Interviewer: The target is guanylate kinase from an unclassified Flavobacterium: MTKKQSINIKATAMIRNDLYARYMGIDCRFWETDNFYVLQTEYNEKLLSKGFRKYDDIELKDKVYKNVTFSDMESAFEVRTFCKYKGFKFFVEILPHTGFCRIRPLSEAQIHFKNQEHHGYDPVYEVEESELEEIWEERKAIDGFVFDVDPLFYIKKDSSL

The starting nanobody, numbered sequentially along its chain, is: QVQLVESGGGLVQAGGSLRLSCTASGRGLSFYDMAWFRQAPGKEREFLATVDWEFGNTYYMDSVKGRFTISRDKGKNTVYLQMDSLKPEDTAVYYCTADRKGSPFHIYWGQGTQVTVSS

A model of the two together, with the target as the first chain:
Amino acid sequence: MTKKQSINIKATAMIRNDLYARYMGIDCRFWETDNFYVLQTEYNEKLLSKGFRKYDDIELKDKVYKNVTFSDMESAFEVRTFCKYKGFKFFVEILPHTGFCRIRPLSEAQIHFKNQEHHGYDPVYEVEESELEEIWEERKAIDGFVFDVDPLFYIKKDSSL
Amino acid sequence: QVQLVESGGGLVQAGGSLRLSCTASGRGLSFYDMAWFRQAPGKEREFLATVDWEFGNTYYMDSVKGRFTISRDKGKNTVYLQMDSLKPEDTAVYYCTADRKGSPFHIYWGQGTQVTVSS
Repeated sequence: MTKKQSINIKATAMIRNDLYARYMGIDCRFWETDNFYVLQTEYNEKLLSKGFRKYDDIELKDKVYKNVTFSDMESAFEVRTFCKYKGFKFFVEILPHTGFCRIRPLSEAQIHFKNQEHHGYDPVYEVEESELEEIWEERKAIDGFVFDVDPLFYIKKDSSL
Repeated sequence: QVQLVESGGGLVQAGGSLRLSCTASGRGLSFYDMAWFRQAPGKEREFLATVDWEFGNTYYMDSVKGRFTISRDKGKNTVYLQMDSLKPEDTAVYYCTADRKGSPFHIYWGQGTQVTVSS
């Protein structure tokens, strides 16, 4: 239980499903506004000296942000995290405060498990990370940005090979 | 940036149906919640329904639940609002929105499309 809580906190911090840009060697979540790009990453006091700012919003106190231009960003990519569970590919969402991984079946898994809990939503499975056979990122190019990362990156790989 | 263009509004008799469309463009649409709002003359904007772009999870306000259906077609970058059993009180300008959680309330809005329901 204690190990699970610690793992869930770190797993939540490691799971990425967004647009990311490389800035000063750091992968930051980003989005475009009318006038600039906003970089966002986990709070780190050292980033304040690099021009990152804290949010005033209490719900964002664990984040920092910086407004940048396109030319400030080295590269960018879209990333989604997937896992292998019971032999099928699932999308990995984020961990809720319950301490379990939340995963969603892709179409092949949906067909196989014959989704019986369907009430207008895709089903969500809550599983422990130890039940996931593999966990990986799939990274894709974003039009107009340099793409300089491996398109496939394993966080946890099946050791049976 | 995200741009949103609504279409499909018009005049319809009470009890009738309309389907609104919202074509979206921009980077990272798969990380947004899409929604429909409406505003009747002299009233505040009213949230109606939302759909998670990536997974299609939906949520509806009670005033439209059972009559309106929000959906999206990822291949066409389009969000729909199917409106059935329309009532005169549904008359309003309907707006499509895109909202990205974790940003400080940066919501993109379309121009709106007029829906008029006659008795």

Designer: Nothing here is measured; every structure and every effect on binding is a model's prediction.

Interviewer: With Arg100Met in the binder's CDR3, is binding tightened or loosened?

Designer: Loosened, by the model's account. A positive side chain becomes a neutral, hydrophobic one, but neither version settles reliably on the target, so contacts cannot explain the loss. The starting nanobody remains the parent sequence.

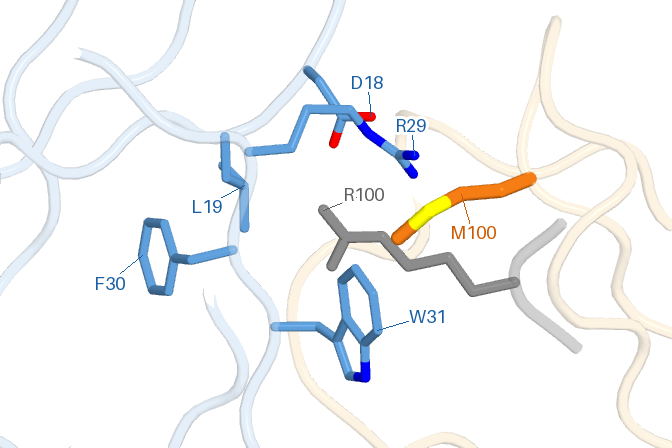
Arg100Met near target Asp18, Arg29 and Trp31, with the old side chain gray, the new one orange and target residues blue. In every panel, a dashed line is a polar contact in that particular model; the text goes by what most predictions agree on, which may be fewer bonds.

Interviewer: Does Phe31Lys/Asn57Gln reduce the binder's affinity?

Designer: Yes, predicted affinity falls. A CDR1 ring gives way to a charge and a CDR2 amide lengthens. With no trustworthy placement before or after, I cannot blame either replacement individually.

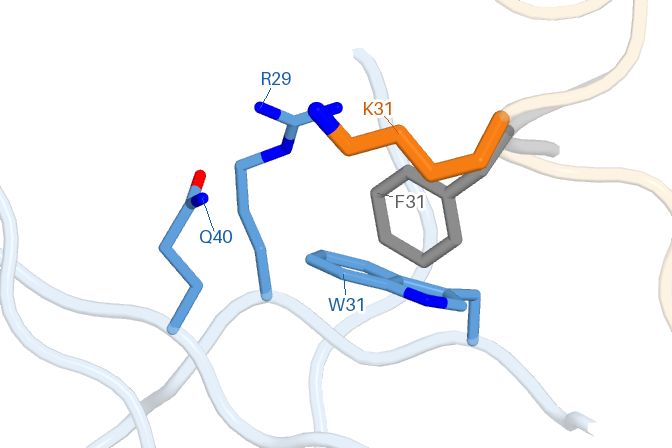
Phe31Lys near target Arg29, Trp31 and Gln40, with the old binder laid onto the new pose.

Interviewer: Is Thr58Ser a favourable change?

Designer: It is predicted to be about neutral. This CDR2 position loses a methyl group and keeps its hydroxyl. The binder's placement is still uncertain, and the parent sequence stays.

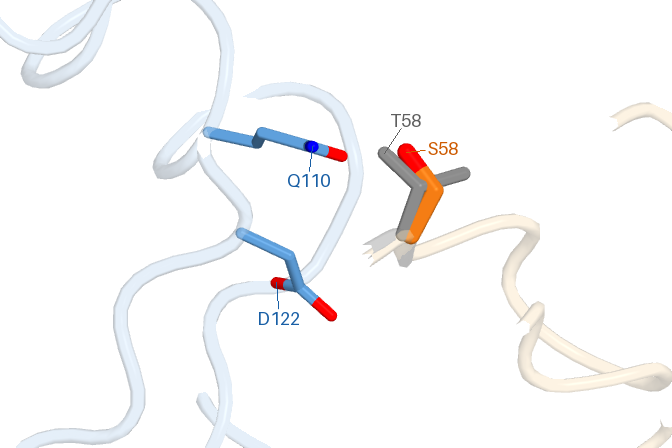
Thr58Ser near target Gln110 and Asp122, with the old binder laid onto the new pose.

Interviewer: Does Phe31Met/Glu54Leu give the target a stronger partner than the parent sequence?

Designer: No, a weaker one in the prediction. It removes a CDR1 ring and a CDR2 negative charge together, and again there is no dependable complex to interpret.

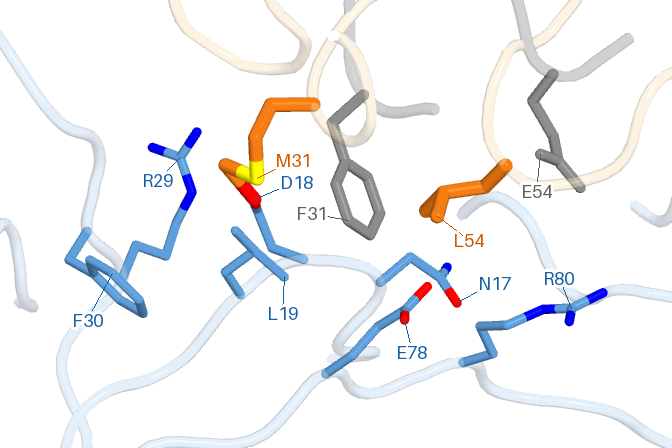
Phe31Met/Glu54Leu near target Asp18, Leu19, Glu78 and Arg80.

Interviewer: Does Ser103Asp/Tyr108Phe tighten or loosen binding?

Designer: It tightens predicted binding greatly, and this design becomes the parent sequence. The previously unsettled binder now takes up a credible position. Its Asp103, in CDR3, lies against target Trp31 and hydrogen bonds to it, a natural pairing of a carboxylate with an indole NH. Phe108, also in CDR3, makes no lasting contact. That makes the aspartate the more obvious contributor, but the replacements arrive together and either could matter.

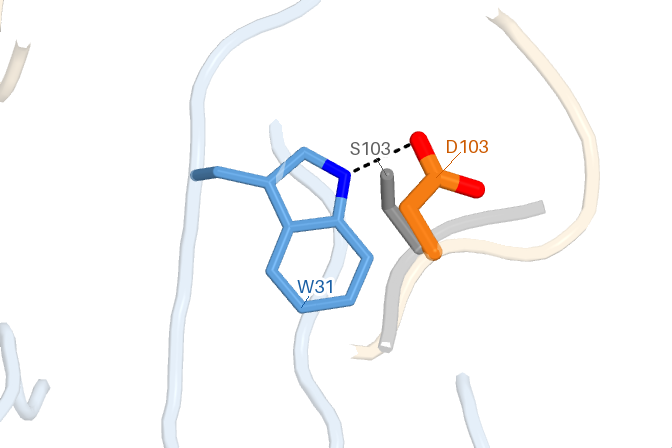
Ser103Asp beside target Trp31.

Interviewer: Does Phe31Asn lower affinity?

Designer: Yes, the model has it dropping sharply. In the parent sequence, binder Phe31 rests against target Asn17, Asp18, Leu19, Glu78 and Arg80. With asparagine, the complex is no longer well defined. A small polar amide probably cannot cover the leucine and the carbon portions of its neighbours as the ring does.

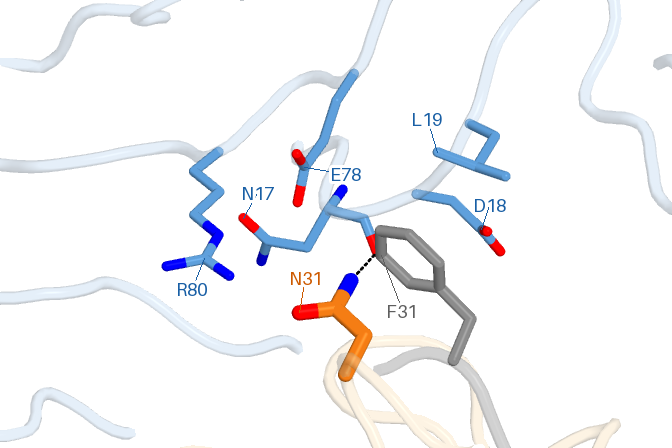
Phe31Asn near target Asn17, Asp18, Leu19, Glu78 and Arg80.

Interviewer: Is Phe31His favourable for binding?

Designer: No, it is predicted to be strongly unfavourable. The phenylalanine's contacts again give way to an uncertain placement. Histidine is aromatic but smaller and more polar, so this patch seems to need more than just a flat ring.

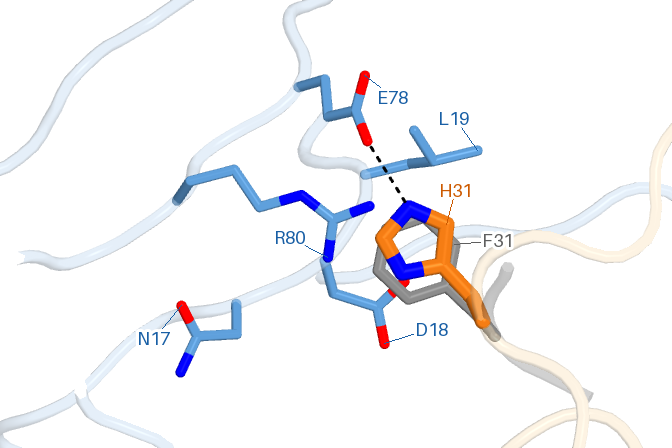
Phe31His near target Asn17, Asp18, Leu19, Glu78 and Arg80.

Interviewer: Does Ser30Arg make a stronger partner?

Designer: No, a far weaker one is predicted. Binder Ser30, in CDR1, only grazes target Arg80, and with arginine the model cannot place the binder reliably. Crowding or repulsion between the arginines is plausible, though there is no firm structure to confirm it.

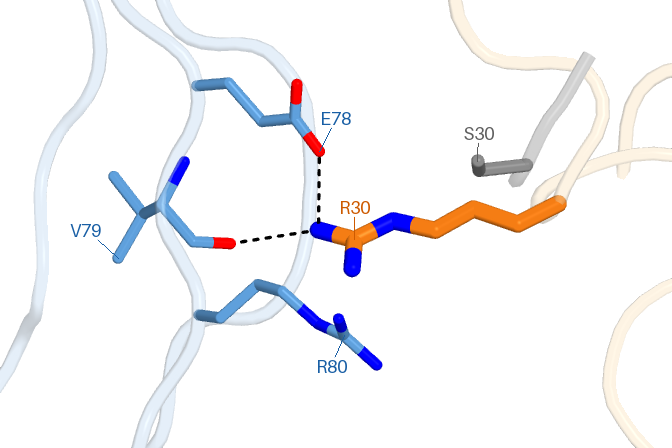
Ser30Arg near target Glu78, Val79 and Arg80.

Interviewer: With Arg27Asn, is binding tighter or looser?

Designer: Looser, as modelled. Arg27 in the binder's CDR1 forms a salt bridge with target Glu32, leans on Ile142 and hydrogen bonds to the backbone of Asp143. The shorter, neutral asparagine only brushes Ile142. The binder shifts and its Gln1 meets target Glu32, apparently too little compensation.

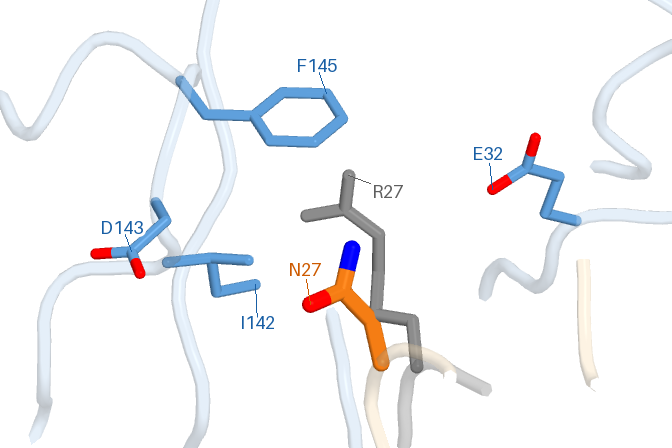
Arg27Asn near target Glu32, Ile142 and Asp143.

Interviewer: Does Gly28Phe reduce affinity?

Designer: No, it raises predicted affinity, and this design is the new parent sequence. The CDR1 glycine hardly reaches target Leu19, whereas phenylalanine nestles against both Leu19 and Ile142. The binder moves, bringing its His106 against target Thr33 while giving up its Arg27 salt bridge to target Glu32 and its Phe31 contact with target Asn17. Covering those hydrophobic side chains seems to outweigh the losses.

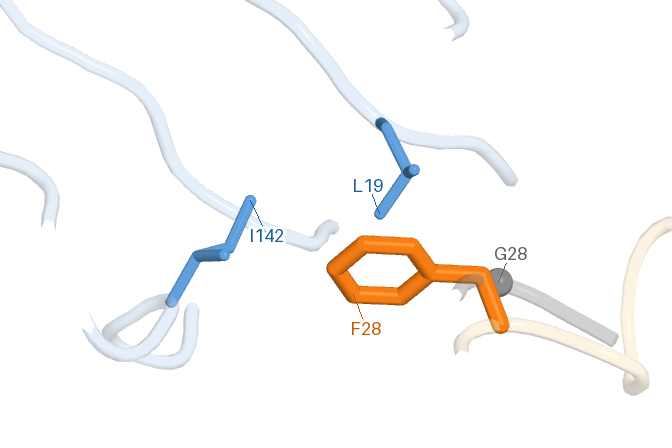
Gly28Phe beside target Leu19 and Ile142.

Interviewer: Is Phe28Asn a favourable replacement?

Designer: No, the prediction is very unfavourable. The packing against target Leu19 and Ile142 disappears, leaving a faint touch on Glu78. As the binder shifts, its Arg27 regains the salt bridge to target Glu32 but loses the hydrogen bond to the Asp143 backbone. This supports the idea that position 28 needs hydrophobic bulk.

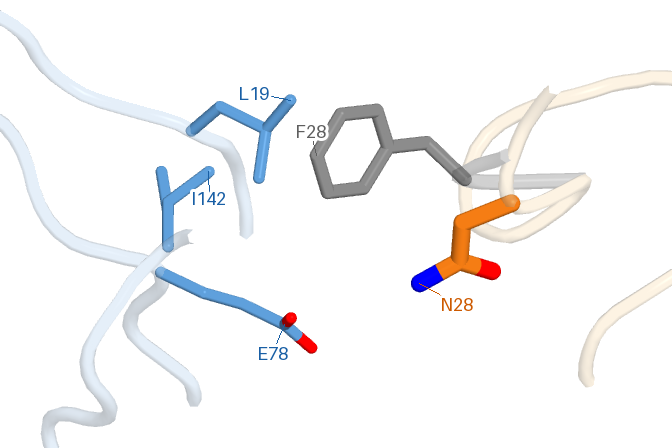
Phe28Asn near target Leu19, Glu78 and Ile142.

Interviewer: Does Phe28Leu/Lys101Leu offer the target a stronger partner?

Designer: No, a much weaker one, according to the model. In the parent sequence, binder Phe28 covers target Leu19 and Ile142, and the backbone of Lys101 in CDR3 hydrogen bonds to target Arg29. With both leucines, no convincing arrangement remains. Leucine may be a poor substitute for the ring, but this design cannot separate that from the loss of lysine.

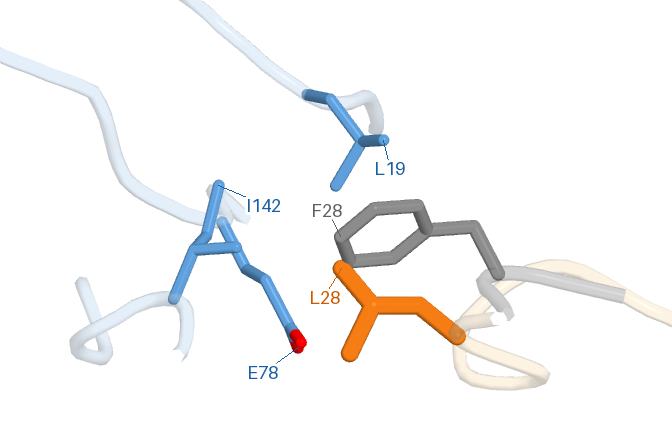
Phe28Leu near target Leu19, Glu78 and Ile142.

Interviewer: Is binding tightened or loosened by Asn57Asp?

Designer: Tightened, by the look of the prediction, so this becomes the parent sequence. The CDR2 asparagine makes only glancing contact with target Arg104, while aspartate forms a salt bridge with it. The shape is nearly unchanged, so the added charge is the likely reason. The gain comes despite binder Ser30 losing a hydrogen bond to target Arg80.

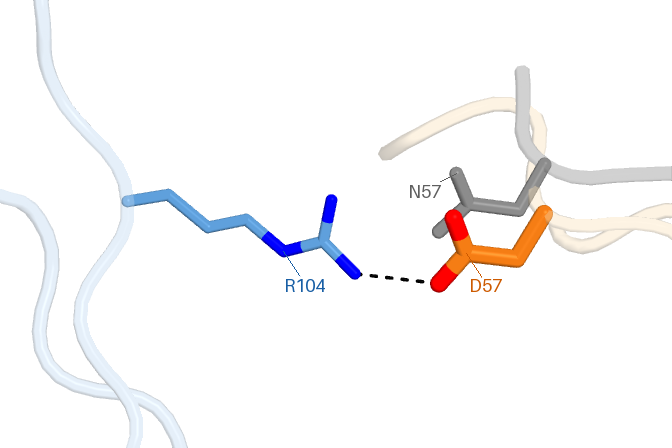
Asn57Asp beside target Arg104.

Interviewer: Does Gly102Arg cost the binder affinity?

Designer: Yes, a great deal of predicted affinity. The backbone of this CDR3 glycine hydrogen bonds to target Gln40. Arginine trades that for a salt bridge with target Asp18, but also brings its positive charge close to target Arg29. Repulsion and the lost bond probably outweigh the new pairing, and the loop may also need glycine's flexibility.

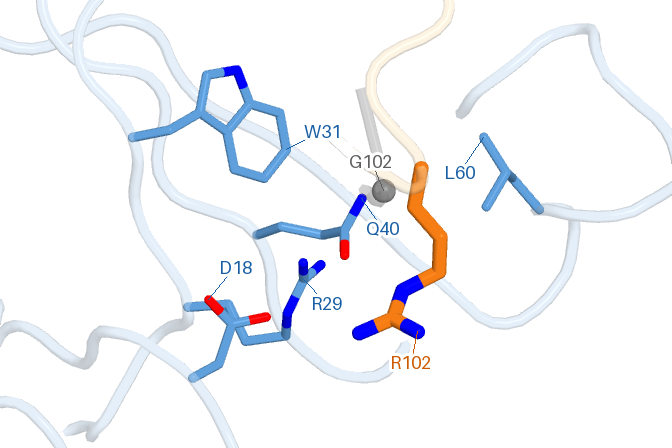
Gly102Arg near target Asp18, Arg29 and Gln40.

Interviewer: Is Phe31Tyr favourable?

Designer: It comes out roughly neutral in the model, and the parent sequence stays. Tyrosine still lies against target Asp18, Leu19 and Glu78 and adds a hydrogen bond to Glu78, but no longer rests on Arg80. Binder Phe28 also reaches target Glu78, and binder Ser30 recovers its bond to target Arg80. Keeping the six-membered ring seems to be what counts, as the extra contacts bring no net gain.

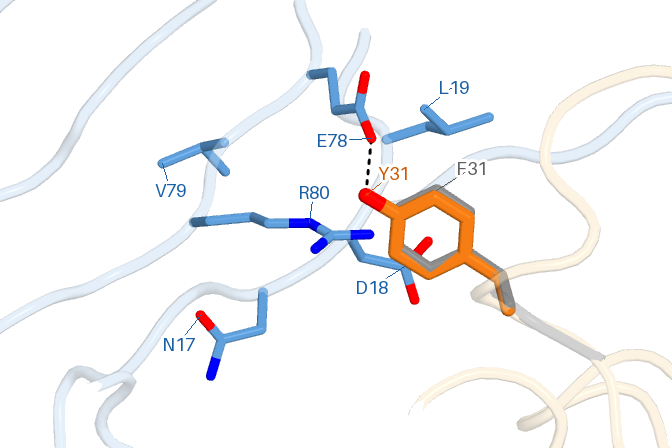
Phe31Tyr near target Asp18, Leu19, Glu78 and Arg80.

Interviewer: Does Asp103Asn give a stronger partner than the parent sequence?

Designer: No, the computed partner is weaker. Both residues sit against target Trp31 and hydrogen bond to it, and binder Ser30 even regains its bond to target Arg80, so the contacts do not explain the decline. A charged carboxylate may simply accept the hydrogen bond better than an amide does.

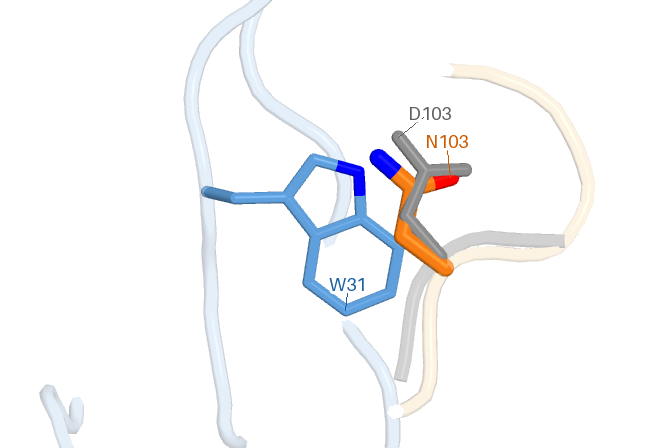
Asp103Asn beside target Trp31.

Interviewer: With Lys101Tyr, is binding tightened or loosened?

Designer: Loosened, the model suggests. The backbone hydrogen bond to target Arg29 survives, while the binder shifts and its framework Gln1 meets target Asp34. No lost contact accounts for the result, though lysine may help hold CDR3 in a suitable position.

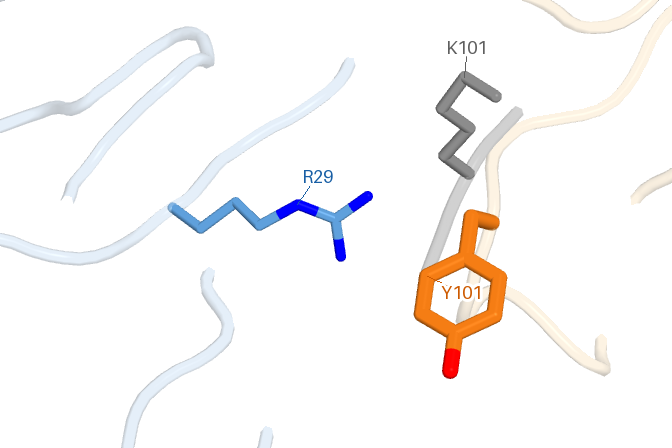
Lys101Tyr beside target Arg29.

Interviewer: Does Arg27Glu reduce affinity?

Designer: Yes, it is expected to. In this parent sequence, binder Arg27 only skims target Glu32, Ile142 and Asp143, and glutamate keeps no persistent contact at all. A negative charge probably suits those acidic neighbours poorly, so even a lightly engaged arginine can be worth keeping.

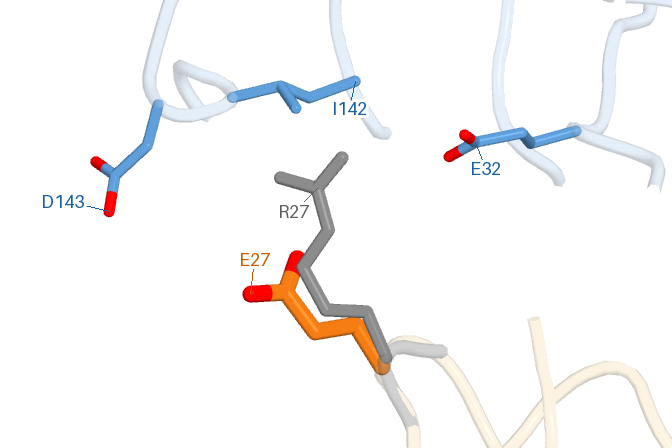
Arg27Glu near target Glu32, Ile142 and Asp143.

Interviewer: Which design is best overall?

Designer: The one carrying Gly28Phe/Asn57Asp/Ser103Asp/Tyr108Phe. It is predicted to bind far better than the start, though its interface is modelled with only moderate confidence.

Its sequence is: QVQLVESGGGLVQAGGSLRLSCTASGRFLSFYDMAWFRQAPGKEREFLATVDWEFGDTYYMDSVKGRFTISRDKGKNTVYLQMDSLKPEDTAVYYCTADRKGDPFHIFWGQGTQVTVSS

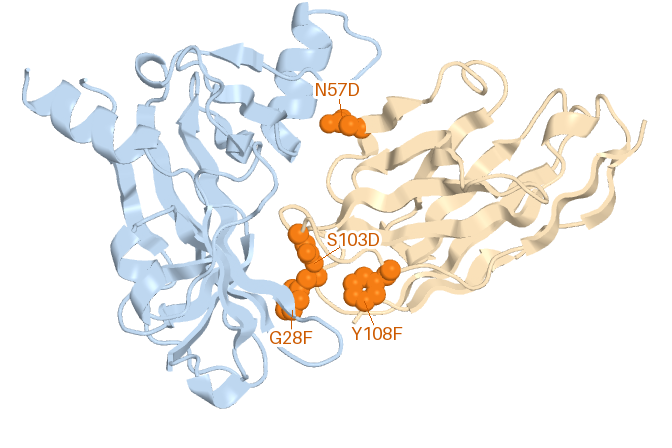
The final complex, with the target pale blue, the binder pale orange and side chains that differ from the start as orange spheres.

Interviewer: What does this target want from a binder?

Designer: The predictions favour large aromatic side chains in CDR1: phenylalanine at 28 over target Leu19 and Ile142, and phenylalanine or tyrosine at 31 against target Asp18, Leu19 and Glu78. They also favour arginine at binder position 27, near the target's acidic Glu32 and Asp143.

In CDR2, they favour aspartate at 57, paired with target Arg104. The modelled interface also has binder Glu54 in a salt bridge with target Arg80, and binder Phe55 against target Phe91 and Arg104, though neither is tested alone.

In CDR3, they favour aspartate at 103 against target Trp31, with Lys101 and Gly102 retained, their backbones bonding to target Arg29 and Gln40 respectively. Binder Arg100 pairs with target Asp18, bonds to the Phe30 backbone and lies on Trp31, despite the nearby positive Arg29. Binder Pro104 and Phe105, both untested, supply hydrophobic contact around target Tyr55, Leu60 and Tyr65.

The predictions argue against asparagine at binder position 28, asparagine or histidine at 31, neutralising the charge at 103, and removing or reversing it at 27. They also disfavour arginine at 30 or 102, where the target already has an arginine close by.